# Redesigning a nanobody against a Streptomyces helix-turn-helix protein

The target was a helix-turn-helix domain-containing protein from Streptomyces, or possibly one domain of it. Its binding site spanned several helices and a connecting loop.

Target sequence: MSTRTYRLEDPGLLRRLMQRTGDGRAVSIRGLAEATGVHHSTIGHLLTGQQETASEDLAQAIADRVGVDLAILWIQDGRTARSLRRLVMTA

Starting nanobody: EVQLVESGGGLVQAGGSLRLSCVASGITISSLFMAWYRQPPGNERDWVATIFGEILEYADSVKGRFTVSRDNAKNTLYLQMNSLEPEDTATYYCWDNLDDIWGQGTLVTVSS

Predicted starting complex, target first:
């Protein structure tokens, strides 16, 4: 019903992923912004921690561009990953 | 126009030290996400160090030997390289992550 947001728990991990590539090429802030469809200031604020959350679409696009599963970088806001499946099972 | 110009490279003996400079024009570097990379001869460009505000990060191979800093009055990024080894031989580049701008590079050769 409501659009979910995701929390970037470790901006340092995102910075390290942007700096490492298999071919030695980095992903710049502007490059990530272009690939994800947002203004580069949004990426900068995520990297500094000034912005702690992102929409589902942005969180997924960032994860895709740096080549990891969503859950490596992001936790769904308002829940912890450890609780989701157990609650559904016990109803 | 944003430009980055590296300097300070040269020939140095193993165990020696060099300080590289990256002078920026067209931007103010005081709060930028900047990094040093190096490209050893015949190899790909490798990450060396990052400065982003007060955050400093180093590749494992250079921790304890290299220090990145900046001088805001001179709009210049530095890489202090100590205890140099022949494996540090490379062309060193500074990178403005925000604008995806690279300098031309400065060659460091470390002889044994």
């Amino acid at each position: 019903m409501s659009t979910r947001t995701y929390r970037l728990e470790d901006p340092g991990l995102l910075r390290r992923l942007m700096q490492r590539t298999g071919d030695g090429r980095a992903v710049s802030i502007r490059g990530l912004a272009e690939a994800t469809g947002v203004h580069h200031s949004t990426i900068g604020h995520l990297l500094t921690g000034q912005q702690e959350t992102a929409s589902e679409d942005l969180a997924q696009a960032i994860a895709d561009r740096v080549g990891v599963d969503l859950a490596i970088l992001w936790i769904q806001d308002g829940r912890t990953a450890r609780s989701l499946r157990r609650l559904v099972m016990t109803a | 126009e944003v430009q980055l110009v590296e300097s300070g490279g040269g020939l140095v003996q193993a165990g020696g030290s060099l300080r590289l400079s990256c002078v920026a024009s067209g931007i103010t570097i005081s709060s930028l996400f900047m990094a040093w990379y190096r490209q050893p001869p015949g190899n790909e460009r490798d990450w060396v160090a990052t400065i982003f505000g007060e955050i400093l990060e180093y590749a494992d191979s250079v921790k304890g030997r290299f220090t990145v800093s900046r001088d805001n009055a001179k709009n210049t990024l530095y890489l202090q390289m100590n205890s140099l080894e022949p494996e540090d031989t490379a062309t060193y580049y500074c990178w403005d992550n925000l604008d995806d701008i690279w300098g031309q590079g400065t060659l460091v050769t470390v002889s044994s």

The target's helices contributed Arg15, Arg16, Met18, Gln19, Ile29, Arg30, His40, Ser41, Leu47 and Thr48, and the loop added Arg20, Gly24, Ala26, Val27 and Ser28. Numbering is sequential along each chain and follows no antibody scheme.

Nothing was measured at the bench: all structures and binding effects were computed. Each design was built on and compared with the best so far, called the template.

## F52Q

With F52Q in CDR2, predicted binding stayed about level, and the template was kept. The binder's Phe52 had rested against target Arg15, Leu47 and Thr48. The glutamine variant could not be placed reliably, so contacts did not explain the tolerance.

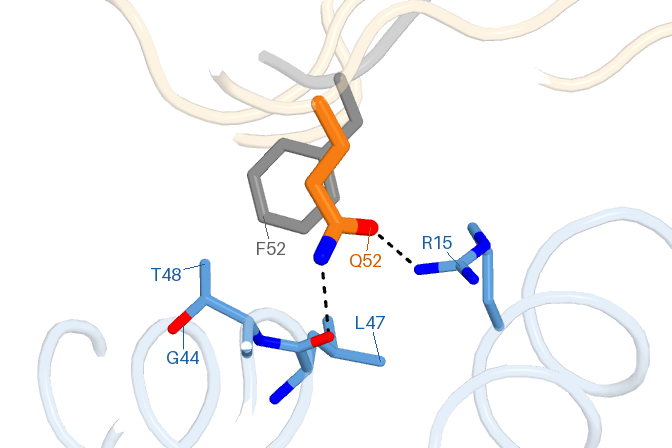
F52Q, with the old side chain gray, the new one orange, and target Arg15, Gly44, Leu47 and Thr48 blue. Throughout, dashed lines are the polar contacts of just the one model drawn; the description keeps to bonds found in a majority of the models.

## D99S

The D99S design was predicted to bind much like the template and was not adopted. Serine gave up CDR3's salt bridge to target Arg30. Binder Glu57 gained one to target Arg16, which may have offset the loss.

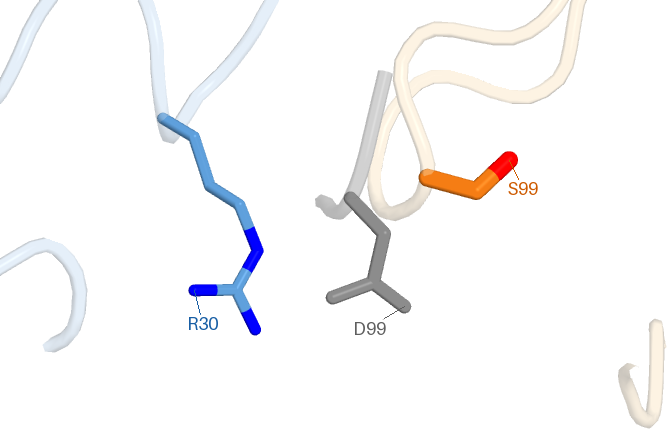
D99S beside target Arg30.

## L98D

Engineering in L98D gave the target a tighter predicted partner, and this became the template. In CDR3, Leu98 had leaned on target Ile29 and His40, whereas aspartate only grazed Ile29 and Arg30. A negative charge near that arginine may have helped, as may a new salt bridge from binder Glu57 to target Arg16.

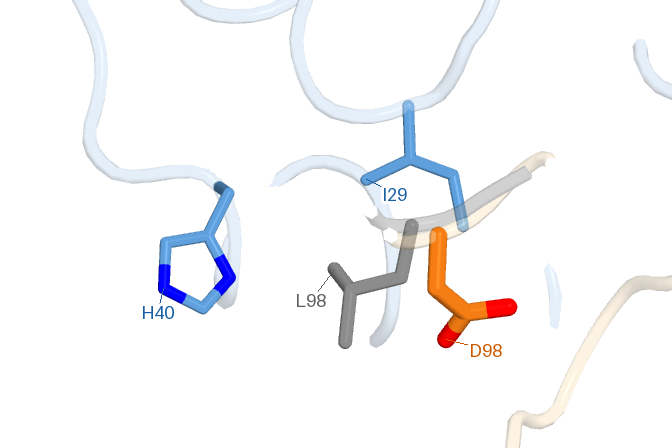
L98D beside target Ile29 and His40.

## F52D and I55D

Swapping in F52D and I55D left a far weaker predicted binder. Both original CDR2 side chains had lain against target Arg15, with Phe52 also reaching target Leu47. The variant had no dependable pose. Two carboxylates were perhaps a poor substitute for nonpolar packing, even beside an arginine.

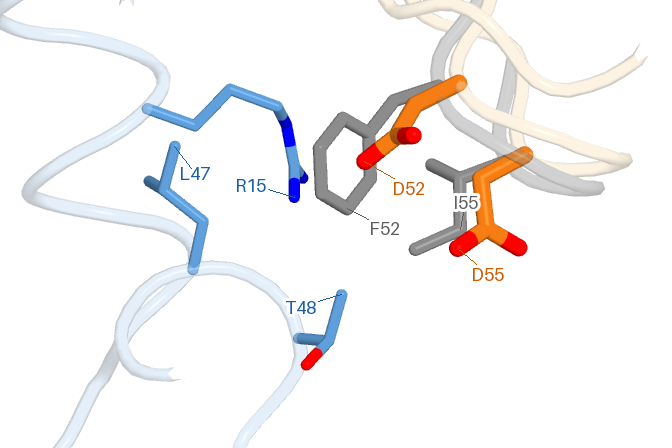
F52D and I55D overlaid on the earlier pose, with target Arg15, Leu47 and Thr48.

## F33W and N97G

Introducing F33W and N97G improved predicted binding, and both were carried forward. In CDR1, Phe33 had touched target Arg15, Gln19 and Ile29. The larger indole kept these, reached Met18 and Leu47, and hydrogen-bonded to Gln19.

In CDR3, glycine lost the asparagine's contacts with target Val27 and Ser28 but preserved the main-chain hydrogen bond to Ile29. Shrinking one residue may have made room for enlarging the other, though neither change could be credited alone.

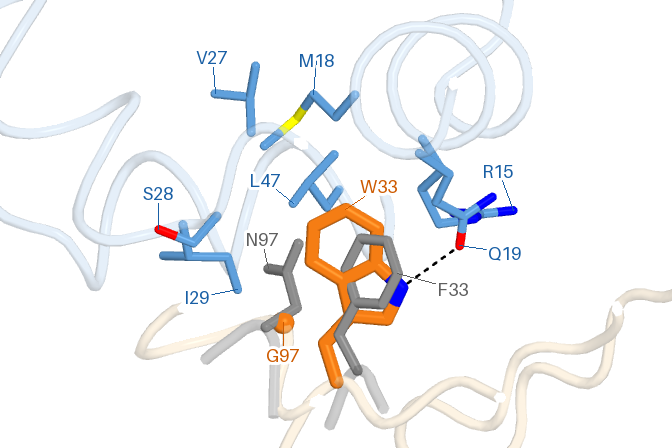
F33W and N97G among target Arg15, Met18, Gln19, Val27, Ser28, Ile29 and Leu47.

## W33Q and D98Q

With W33Q and D98Q in place, the design was predicted to fall far short of the template. Binder Gln98 kept the backbone bond to target Arg30 and packed against Ile29, but Gln33 only brushed the patch that tryptophan had covered. Losing the ring seemed the likelier cause.

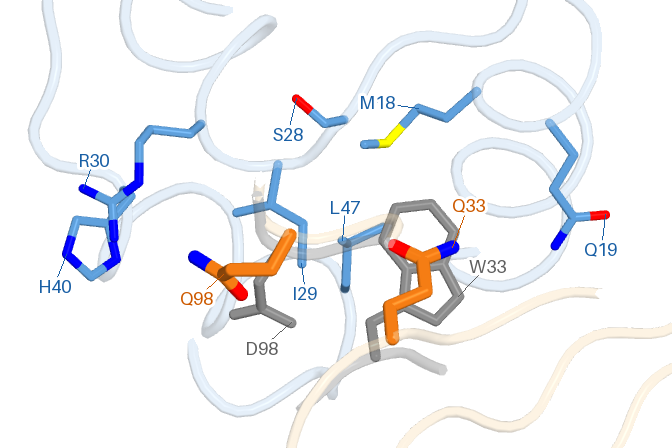
W33Q and D98Q with target Met18, Gln19, Ile29, Arg30, His40 and Leu47.

## D100H

Predicted binding deteriorated sharply with D100H. The binder's Asp100, in CDR3, had sat against target Ser28, and the histidine variant could not be positioned with confidence. That modest contact evidently understated the aspartate's role.

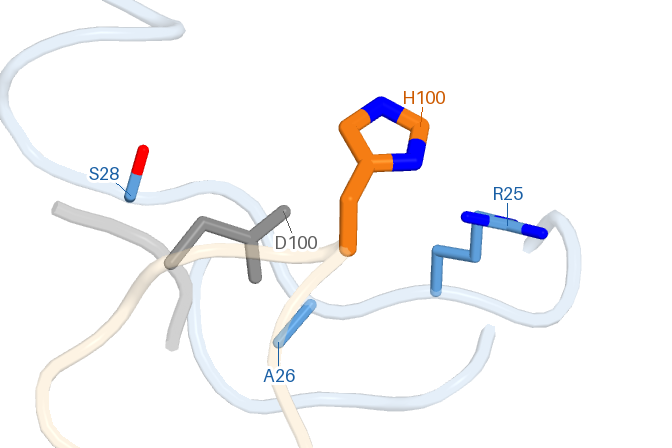
D100H overlaid on the earlier pose, with target Arg25, Ala26 and Ser28.

## W33E

The W33E design was modelled as binding far more loosely. Glutamate left the tryptophan's patch around target Met18 and hydrogen-bonded to the backbone of Ile29 and Arg30. The pose shifted, and binder Tyr37, Trp47 and Thr50 lost contacts with target Gln19. New polar bonds apparently could not replace broad aromatic packing.

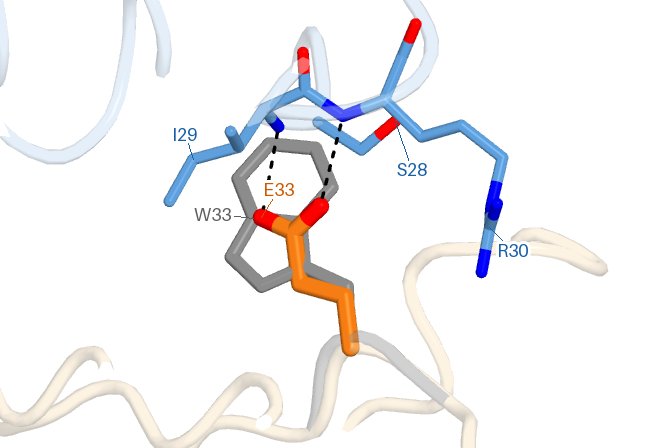
W33E with target Ser28, Ile29 and Arg30, the old binder overlaid on the new pose.

## G97R

G97R made the nanobody a much looser predicted partner, with no trustworthy pose. Binder Gly97 had bonded backbone to backbone with target Ile29, and so close an approach probably left little room for arginine.

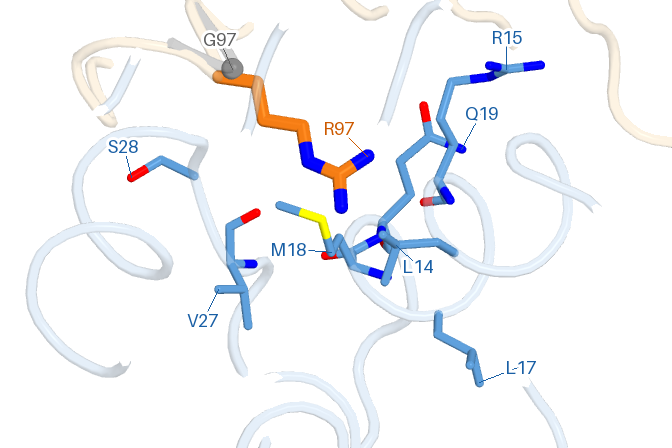
G97R overlaid on the earlier pose, near target Arg15, Met18, Gln19, Val27 and Ser28.

## F52L and W95I

Substituting F52L and W95I greatly weakened predicted binding and left the pose uncertain. Binder Phe52 had contacted target Ile29, Leu47 and Thr48, while CDR3's Trp95 had covered target Ala26, Val27 and Ser28. Smaller aliphatic groups may have failed to span these surfaces, but the two effects were not separated.

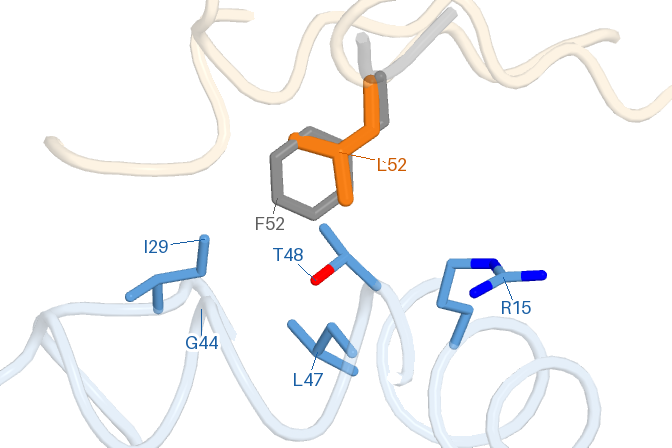
F52L overlaid on the earlier pose, with target Arg15, Ile29, Leu47 and Thr48.

## G97E and D99T

Introducing G97E and D99T brought a steep decline in predicted binding. These positions had supplied the backbone bond to target Ile29 and the salt bridge to Arg30, and no reliable pose emerged. Since serine had been tolerated at binder position 99 in an earlier template, suspicion fell mainly on G97E.

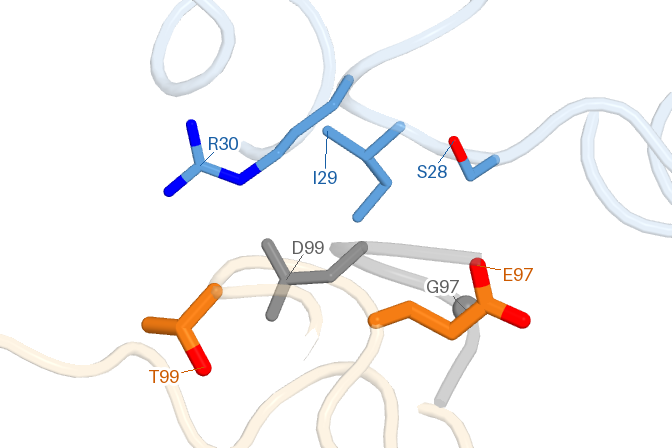
G97E and D99T beside target Ser28, Ile29 and Arg30.

## G97K

With G97K in place, the design was predicted to underperform the template badly. Its placement was unresolved, but lysine, like arginine, plausibly crowded the backbone contact with target Ile29 while bringing positive charge to an arginine-rich site.

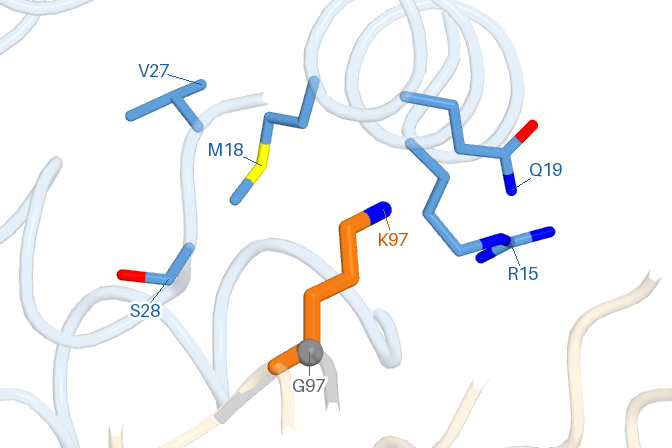
G97K among target Arg15, Met18, Gln19, Val27 and Ser28.

## F52Y and D99P

Computed binding dropped steeply with F52Y and D99P, and no convincing pose was found. Tyrosine added a hydroxyl where phenylalanine had met target Ile29, Leu47 and Thr48. Proline removed the charge paired with target Arg30 and may have distorted CDR3. Either could have been responsible.

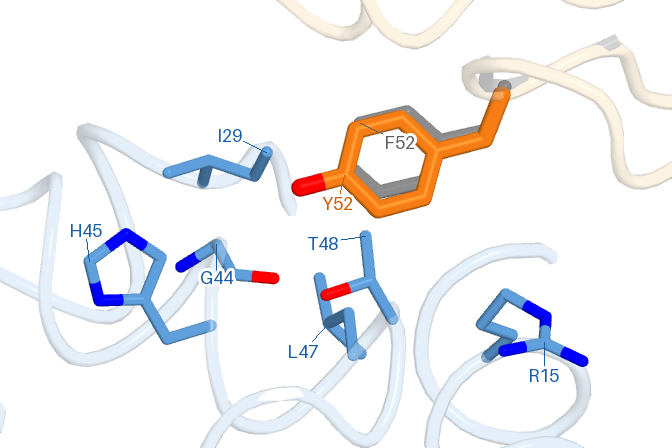
F52Y overlaid on the earlier pose, with target Arg15, Ile29, Leu47 and Thr48.

## I55T

The I55T design was predicted to bind more tightly and became the template. Isoleucine had packed against target Arg15 and Thr48, while threonine merely skimmed Arg15. Elsewhere, binder Phe52, Glu57 and Asp98 gained packing on target Arg15, Arg16 and Ile29, respectively, although binder Trp33 lost its bond to target Gln19 and its contact with Leu47. This mixed exchange offered no clear explanation.

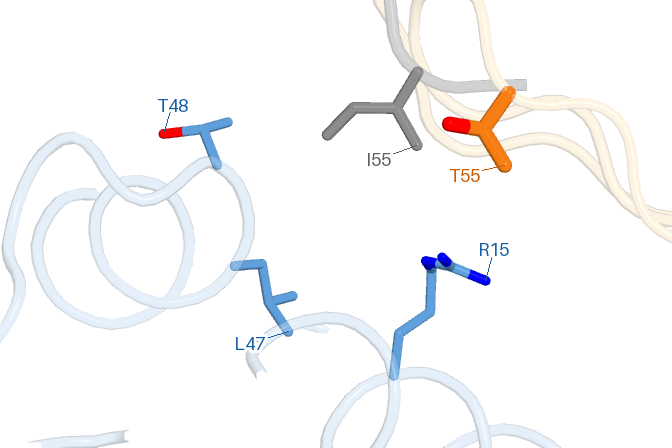
I55T beside target Arg15, Leu47 and Thr48.

## W33F and D100K

Engineering in W33F and D100K produced a far looser predicted partner that could not be placed securely. The ring facing target Arg15, Met18, Gln19 and Ile29 shrank, and the charge beside target Ser28 was reversed. Phenylalanine had served in the starting design, and D100H alone had been costly, so lysine was the stronger suspect.

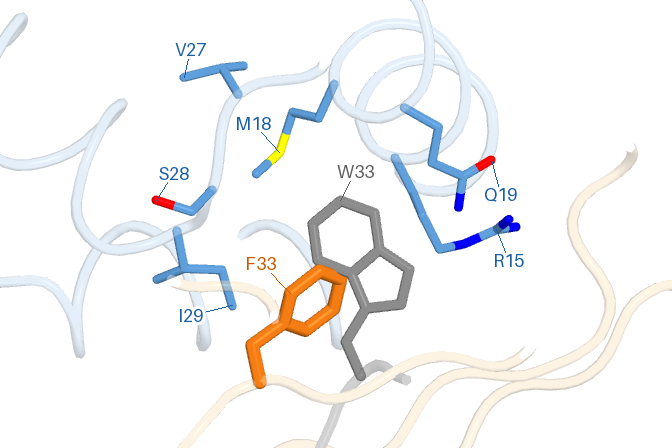
W33F among target Arg15, Met18, Gln19, Val27, Ser28 and Ile29.

## T50V and D98Y

Swapping in T50V and D98Y left a stronger predicted binder, and both were kept. In CDR2, valine traded threonine's hydrogen bond to target Gln19 for packing against it. Binder Tyr98 retained the contact with target Ile29 and the backbone bond to Arg30, while adding packing on Arg30 and His40 and a hydrogen bond to His40. Framework Asp46 also gained a salt bridge to target Arg20. Tyrosine's reach was an appealing explanation, but neither change was tested alone.

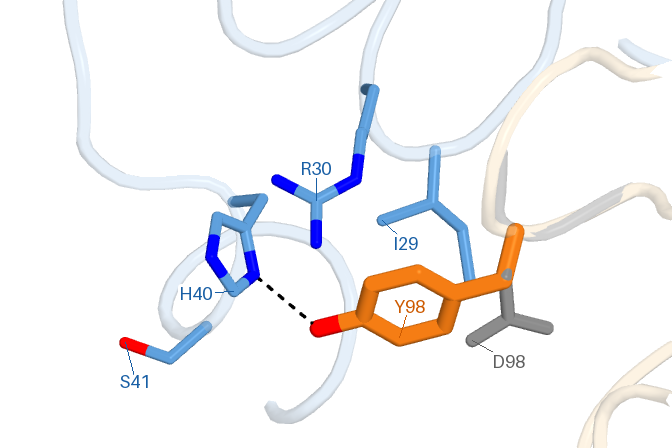
D98Y with target Ile29, Arg30, His40 and Ser41.

## D100A

Introducing D100A caused a large decline in predicted binding, with no settled pose, so the template stood. Because small, neutral alanine also fared poorly beside target Ser28, added bulk or positive charge could not explain every result here. The carboxylate itself probably mattered, perhaps by complementing the basic surface or shaping CDR3.

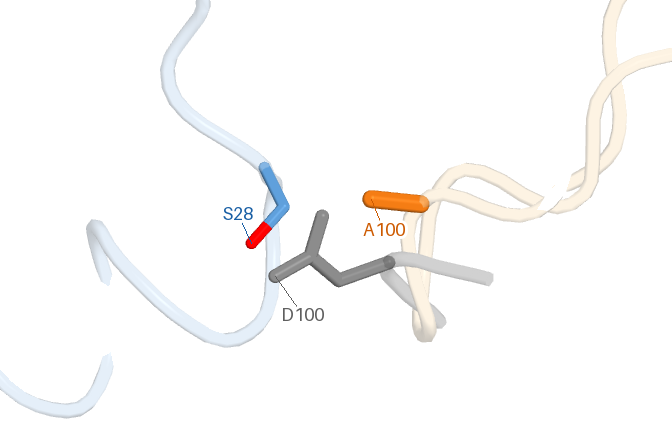
D100A overlaid on the earlier pose, beside target Ser28.

## The resulting nanobody

The best design carried F33W, T50V, I55T, N97G and L98Y, the last reached by way of aspartate. It was predicted to bind far better than the starting nanobody, with a confidently modelled interface.

Final sequence: EVQLVESGGGLVQAGGSLRLSCVASGITISSLWMAWYRQPPGNERDWVAVIFGETLEYADSVKGRFTVSRDNAKNTLYLQMNSLEPEDTATYYCWDGYDDIWGQGTLVTVSS

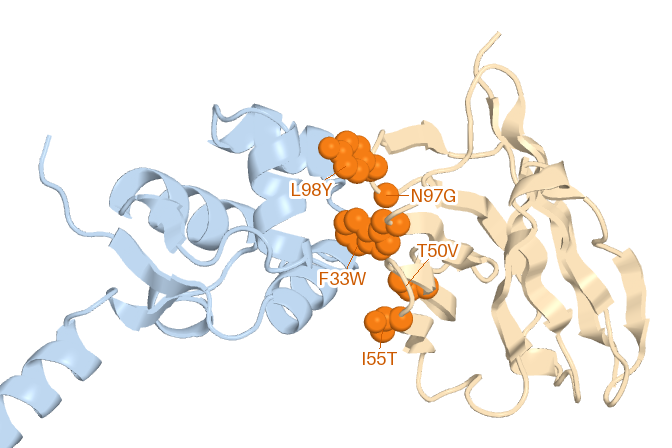
The final complex, with the target pale blue, the binder pale orange, and side chains differing from the start as orange spheres.

## What this target wanted from a binder

The predictions favored an aromatic core: binder Trp33 against target Arg15, Met18, Gln19 and Ile29, binder Trp95 over the target's loop, and binder Phe52 by target Leu47 and Thr48. The case for Phe52 was less firm, since glutamine broke even, albeit with an uncertain pose.

In CDR3, they favored Gly97 and Tyr98 bonded to the backbone of target Ile29 and Arg30, with Asp100 retained beside target Ser28. The binder's Val50 and Thr55 suited CDR2. Its Asp46, Glu57 and Asp99 paired with target arginines, though Asp99 appeared dispensable in the starting design.

The changes to avoid, by these predictions, were a polar side chain in place of the ring at binder position 33, a long side chain at 97, paired aspartates at 52 and 55, smaller aliphatic residues at both 52 and 95, and loss of Asp100.